# Nanobody variants against a DUF4783 domain protein

An arginine stood out among the strands of this target, a DUF4783 domain-containing protein from a Cytophagales bacterium. Its side chain offers a binder both a charged tip and a long, greasy stem.

Target sequence: MRMIKIIASTFVLLNITFQVLAQEEVLKNIKAGFKSGNATVVSNHLSTRVEFALESDKKLLRKEKAALVLQDFFLVNKPKDFQLLHQGASKEGLKFYIGEYISVSGTHRVLIYLRKSLIEKIDISKE

Starting nanobody: QVQLQESGGGLVQPGGSLRLSCAASGTIRRSSSMGWYRQAPGKERELVASIQGNDTPVYAESVEGRFTISRDNVKNTLYLQMNSLKPEDTAMYYCRDFKSKSWGQGTQVTVSS

Here is the predicted structure of the unmutated complex.
Amino acid sequence: MRMIKIIASTFVLLNITFQVLAQEEVLKNIKAGFKSGNATVVSNHLSTRVEFALESDKKLLRKEKAALVLQDFFLVNKPKDFQLLHQGASKEGLKFYIGEYISVSGTHRVLIYLRKSLIEKIDISKE
Amino acid sequence: QVQLQESGGGLVQPGGSLRLSCAASGTIRRSSSMGWYRQAPGKERELVASIQGNDTPVYAESVEGRFTISRDNVKNTLYLQMNSLKPEDTAMYYCRDFKSKSWGQGTQVTVSS
Repeated sequence: MRMIKIIASTFVLLNITFQVLAQEEVLKNIKAGFKSGNATVVSNHLSTRVEFALESDKKLLRKEKAALVLQDFFLVNKPKDFQLLHQGASKEGLKFYIGEYISVSGTHRVLIYLRKSLIEKIDISKE
Repeated sequence: QVQLQESGGGLVQPGGSLRLSCAASGTIRRSSSMGWYRQAPGKERELVASIQGNDTPVYAESVEGRFTISRDNVKNTLYLQMNSLKPEDTAMYYCRDFKSKSWGQGTQVTVSS
């Protein structure tokens, strides 16, 4: 009984550590992709369906279409910088990230929701 | 430059409600993202709720369903309606304008019987 509790506790701790490291890698790639305007780097982490909002136009898109929308956004709004401003937990195992996208056409606020290291929502709003 | 002033805090019983206000003055941008943060003694300041330029709200899990962020662009005021308050909500609450990175001075919320 005592040995089973020790093994179970170690297994839980190892899984938590692995999840944290995977989340950090996904976030690193998302930041790099936005900073460089590389839609492929970001799109590798999209869920099969992504809620994608540009301004007030919100649509549920398949990964491949969302990748094309993001690519077009980067082409129109070439990046100068991207900075993560805040992050936190949300309902249903979601984590949100709020970033500032600075581009040749001005500044956009980027809201990203992750679940299990996949992007479920992207919301890009000017200013 | 934006100046922010919070108000509406106070002492309330568990299950009660408060409405926080954050008056913005100075060089104000109508569509700027803003947020509410809180800091309890011995803890780091955490985001409670924010509002995008397109009015999309974001809520921390601990307050989702109980708190509502909103703003009045005529009055240049950000609000936080806090319902079903719990002792865990006790903290100093701060308003922030994300673009200018300005903070308010804070308003204390204490939930206690």

Numbering is sequential along each chain and follows no antibody scheme. Nothing here was measured: every structure and outcome came from computational prediction.

The arginine was target R109, and the binder's S33, Q52 and F98 all rested against it at the start. Binder N54 and T56 hydrogen-bonded to target D123, while binder L47 and V58 lay on target F96. Each variant was made from, and compared with, the best design up to that point, called the parent sequence.

## 1. S33T + N54D

Consider S33T + N54D: predicted affinity fell far below that of the parent sequence. The variant had no reliable pose. In the parent, S33 in CDR1 had leaned on target R109, and N54 in CDR2 had hydrogen-bonded to target D123, S125 and the E55 backbone. Aspartate cannot donate a side-chain hydrogen bond and may have been repelled by the acidic neighbours, though S33T could have contributed.

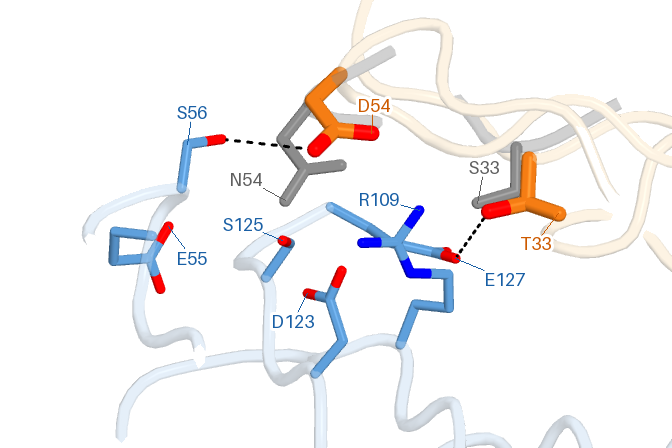
S33T and N54D with target E55, R109, D123 and S125, showing old side chains in gray, new ones in orange and target residues in blue. Dashes in these pictures mark polar contacts in a single prediction; the text counts only contacts that most of the models share.

## 2. K99Y

In a word, the prediction for K99Y was worse. The CDR3 lysine had only grazed target R109, yet with tyrosine the complex could not be modelled with confidence. So light a contact did not explain the loss.

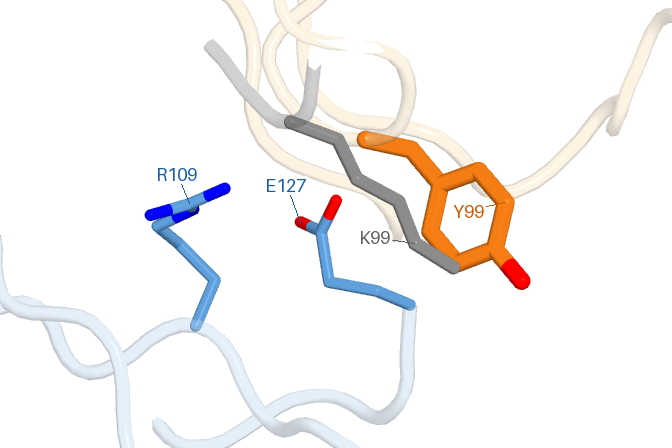
K99Y with target R109 and E127.

## 3. Q52L + K99R

The Q52L + K99R variant gained predicted affinity and became the parent sequence. In CDR2, glutamine had rested only on target R109, whereas leucine also reached target I98 and L111. Position 99 traded a faint contact with target R109 for one with T107. Hydrogen bonds from binder N54 to the target E55 backbone and from binder E64 to target S90 disappeared. Better coverage of a hydrophobic patch was the likeliest benefit, but neither change was tested alone.

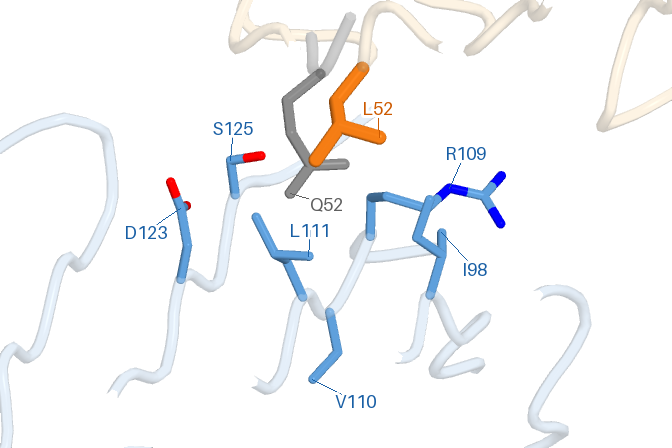
Q52L with target I98, R109 and L111.

## 4. Y59T + F98Y

With Y59T + F98Y, predicted affinity dropped steeply. No dependable pose remained. Y59 in CDR2 had merely skimmed target A89, S90 and F96, while F98 in CDR3 had sat against target H86. An added hydroxyl may have fitted poorly there, although the two changes could not be separated.

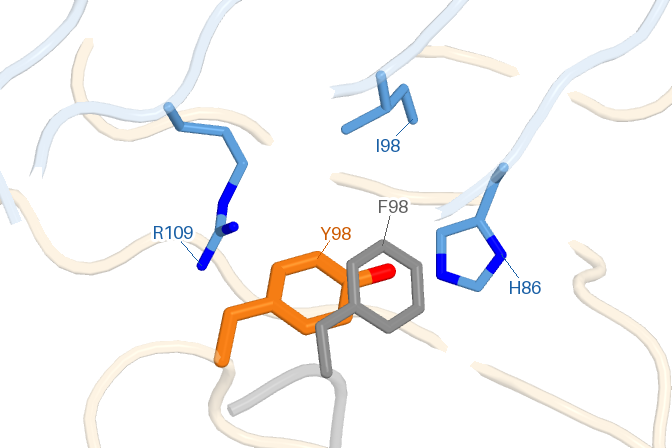
F98Y with target H86, I98 and R109.

## 5. P57L

The short verdict on P57L was far better predicted binding, and the change was carried forward. This CDR2 proline had made no lasting contact, and leucine only brushed target Y113, too little to explain the gain. Removing proline's backbone constraint may have helped the neighbouring binder residues settle.

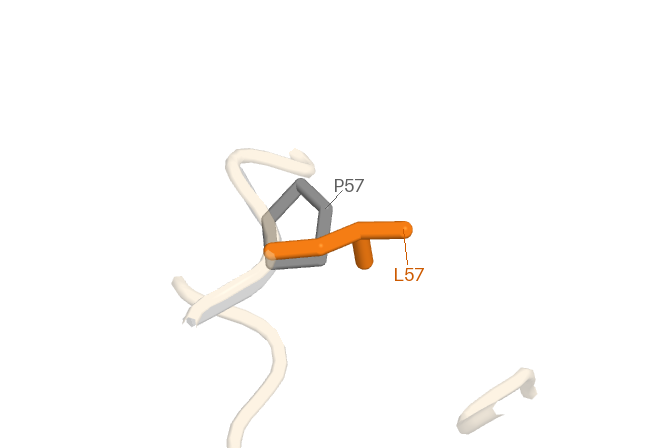
P57L, with no target residue close enough to be drawn.

## 6. Y59N

The Y59N variant kept about the same predicted affinity, and the parent sequence stayed. Asparagine skimmed target A89, S90 and F96 just as tyrosine had, suggesting that the ring contributed little to the interface.

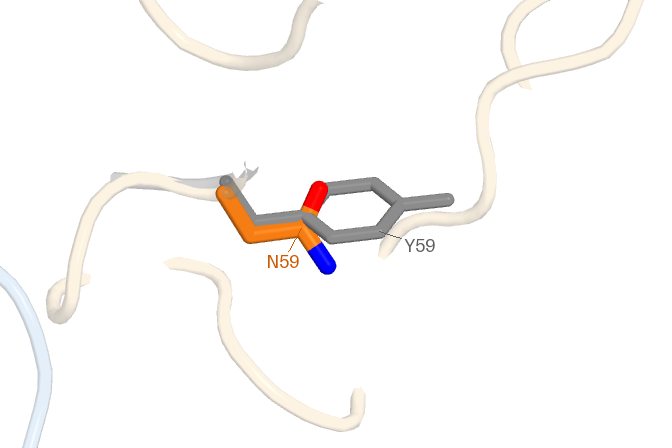
Y59N, with no target residue close enough to be drawn.

## 7. F98H + R99L

Consider F98H + R99L, both in CDR3: predicted affinity was lowered. Binder F98 had by now been nestled against target H86, I98 and R109, but histidine made only glancing contact with target H86, E100 and R109. Leucine settled on target T107, where arginine had grazed target R109 and E127.

Elsewhere, binder E61 gained contact with target A89, binder L52 left target I98, and binder N54 lost its hydrogen bond to target S125. The smaller, more polar ring may have loosened the hydrophobic centre, though the lost charge at 99 could also have mattered.

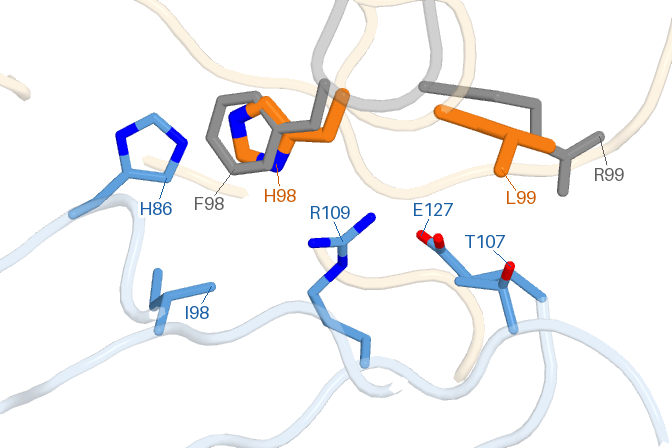
F98H and R99L with target H86, I98, T107, R109 and E127.

## 8. L52F + F98I

Summed up, L52F + F98I was predicted to be far worse. Phenylalanine at 52 touched the same target residues as leucine: I98, R109 and L111. The binder's new isoleucine gave up target I98 and R109, lying instead on target L85 with a backbone hydrogen bond to target H86. Binder L47 also met target H86. Both replacements were hydrophobic, so shape probably mattered at one or both positions.

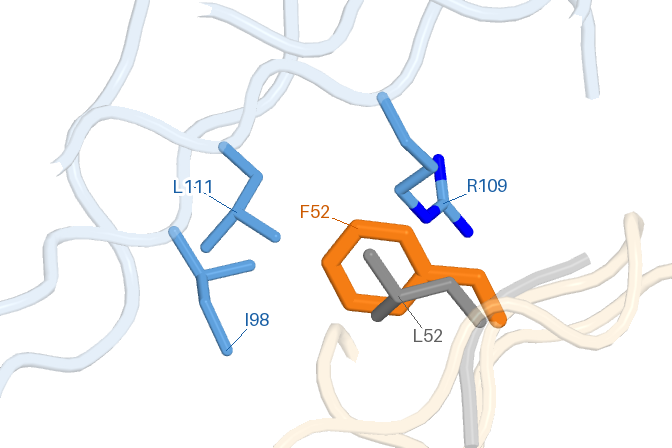
L52F with target I98, R109 and L111.

## 9. S33R + S50F

The S33R + S50F variant lost much of its predicted affinity. Its placement on the target was uncertain. S33 had been hydrogen-bonding to target E127, and S50 in CDR2 had lightly touched target I98. Two large side chains may have crowded the space the serines occupied, and the arginine would have brought positive charge near target R109.

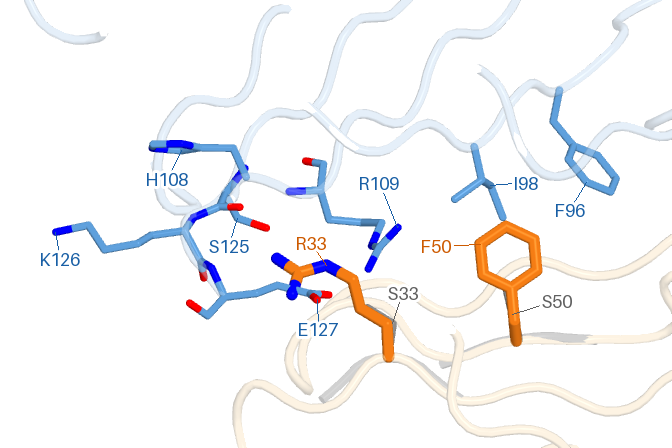
S33R and S50F laid onto the earlier design's pose, with target F96, I98, R109 and E127.

## 10. V58I

V58I lowered predicted affinity relative to the parent sequence. Both side chains at this CDR2 position lay on target F96, I98 and L111, but binder F98 lost its contact with target R109. Valine may already have filled the space, so that one more carbon nudged the surfaces out of register.

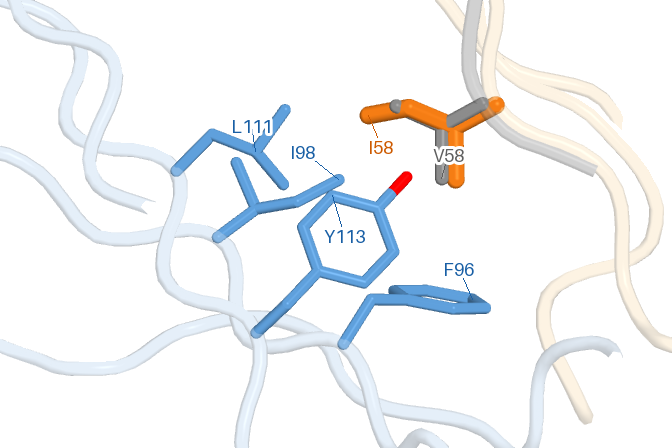
V58I with target F96, I98, L111 and Y113.

## 11. M34R + Y59N

For M34R + Y59N, the prediction in a word was better, and both changes were kept. Position 34 in CDR1 had no persistent target contact before or after, and position 59 kept its faint ones. Binder R99 came to rest on target T107, while binder F98 again left target R109, so that loss was not always costly.

Y59N alone had been neutral on this parent, which pointed to M34R or the combination. Any effect was presumably indirect. Position 34 usually faces a nanobody's core, so an arginine there would merit a folding check.

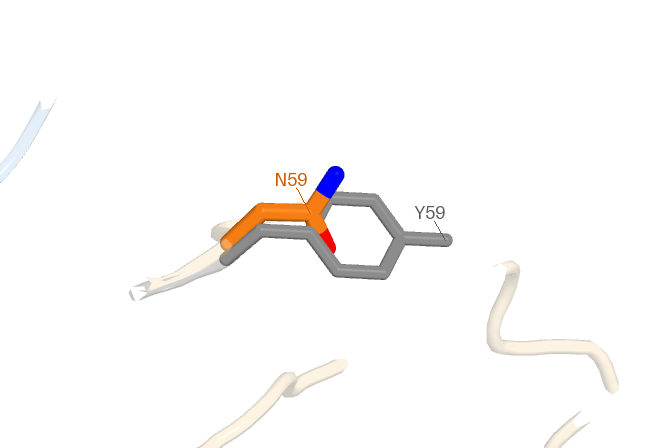
Y59N, with no target residue close enough to be drawn.

## 12. S50R + L52F

The S50R + L52F variant suffered a large loss of predicted affinity. No credible pose emerged. Binder S50 had sat at the edge of target I98, beside the patch that binder L52 covered. As in variants 8 and 9, added bulk at these CDR2 positions accompanied a steep fall, consistent with limited room.

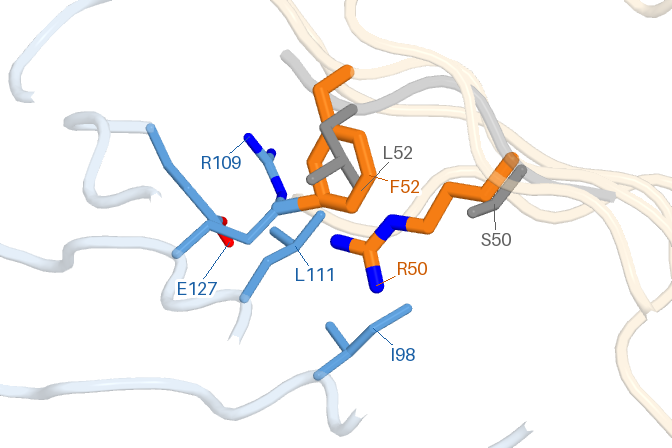
S50R and L52F with target I98, R109, L111 and E127.

## 13. K101R

Consider K101R: predicted affinity was neither clearly raised nor lowered, and the change was not kept. Arginine preserved the CDR3 lysine's salt bridge to target E100 and added contact with target L85. Either positive side chain appeared to serve.

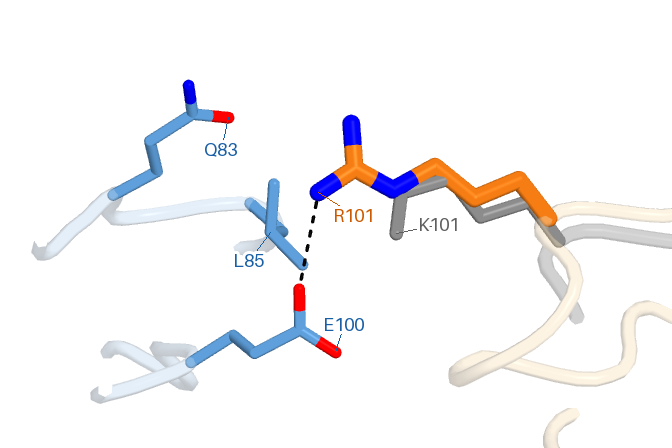
K101R with target Q83, L85 and E100.

## 14. S31R

S31R came out better in the prediction and joined the parent sequence. The CDR1 serine had rested on target E127, whereas arginine only brushed target K126 and E127. These lighter contacts did not explain the gain. Longer-range attraction to the acidic end of the target chain was possible, but no salt bridge appeared.

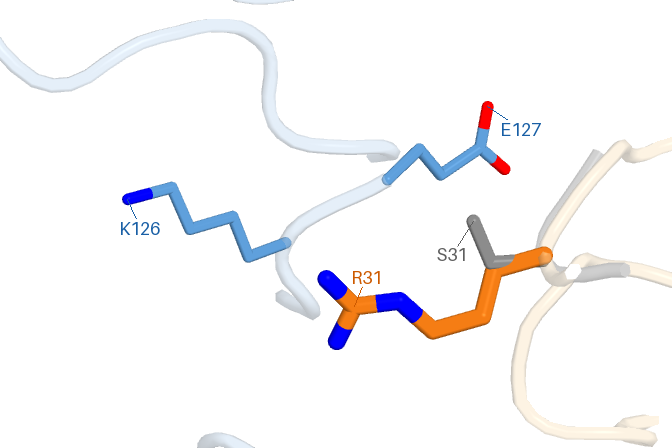
S31R with target K126 and E127.

## 15. L52Y + R96T

The L52Y + R96T variant was predicted to bind far more weakly. It could not be placed reliably. L52 had covered target I98, R109 and L111, and binder R96 in CDR3 had lain against target H86. Another ring at 52 suggested crowding again, but threonine may also have been too short to replace the arginine.

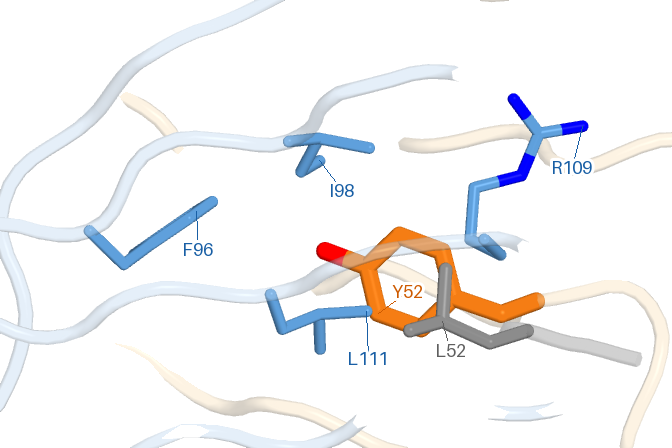
L52Y with target F96, I98, R109 and L111.

## 16. R99T + K101M

With R99T + K101M, predicted affinity fell sharply. The pose again became uncertain. Binder R99 had been lying on target T107 and hydrogen-bonding to it, and binder K101 had paired with target E100. Methionine could not form that salt bridge, and threonine had much less reach than arginine. Either loss may have unsettled CDR3.

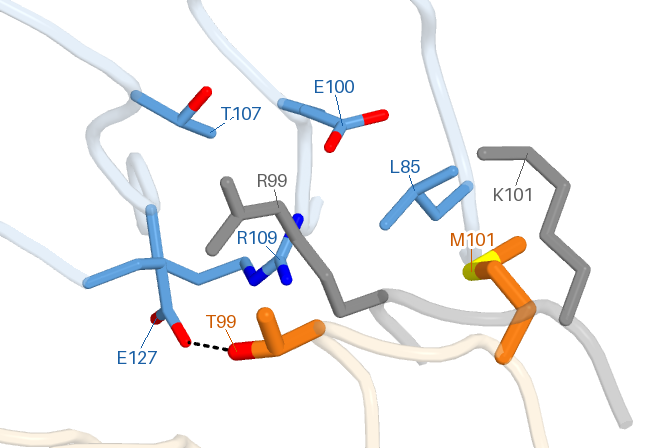
R99T and K101M with target E100, T107 and R109.

## 17. K101R

Retried on the parent carrying S31R, K101R was in a word neutral for predicted affinity, and lysine stayed. Arginine kept the salt bridge to target E100, lay on target L85 and hydrogen-bonded to target Q83. The extra contacts brought no clear benefit.

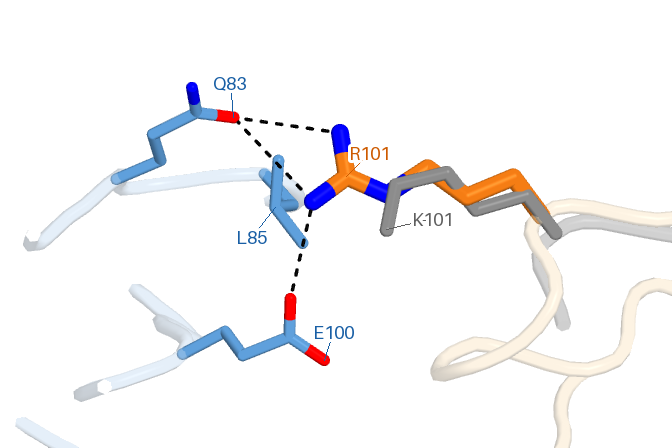
K101R with target Q83, L85 and E100.

## What the predictions favor against this target

The best design was variant 14, carrying S31R + M34R + Q52L + P57L + Y59N + K99R. It was predicted to bind far better than the starting nanobody, with a confidently modelled interface.

Final sequence: QVQLQESGGGLVQPGGSLRLSCAASGTIRRRSSRGWYRQAPGKERELVASILGNDTLVNAESVEGRFTISRDNVKNTLYLQMNSLKPEDTAMYYCRDFRSKSWGQGTQVTVSS

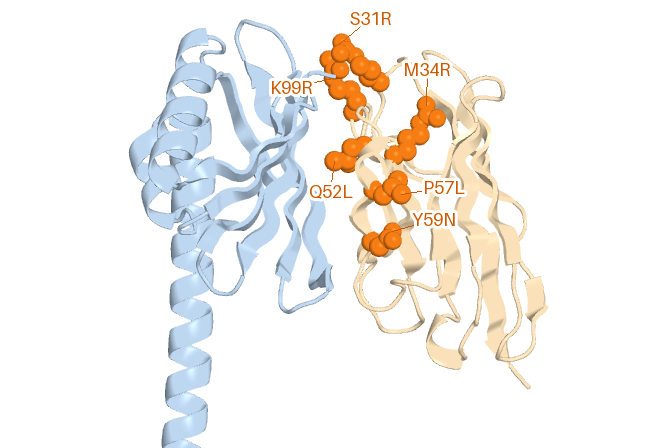
The whole final complex, with the target pale blue, the binder pale orange and the side chains that differ from the start as orange spheres.

At the centre, the predictions favored closely fitted hydrophobic side chains over target F96, I98, L111 and R109. These were the binder's L52 and V58, flanked by L47 and F98. Binder F98, Y37 and R96 together covered target H86.

The rim suited polar partners. Binder N54 and T56 hydrogen-bonded to target D123, N54 also to target S125, and binder S33 to target E127. In CDR3, arginine at 99 met target T107, and either lysine or arginine at 101 paired with target E100. Framework E61 and E64, never varied, lay along target A89 to K91. Leucine at 57 and arginine at 31 were favored despite little direct contact, as was arginine at 34 alongside Y59N.

The predictions argued against isoleucine at binder position 58 and tyrosine at 99. They also disfavored aromatics at 52, bulk at 33 and 50, aspartate at 54, replacing F98, and removing positive charge from CDR3, though those warnings rested on paired changes and were less certain.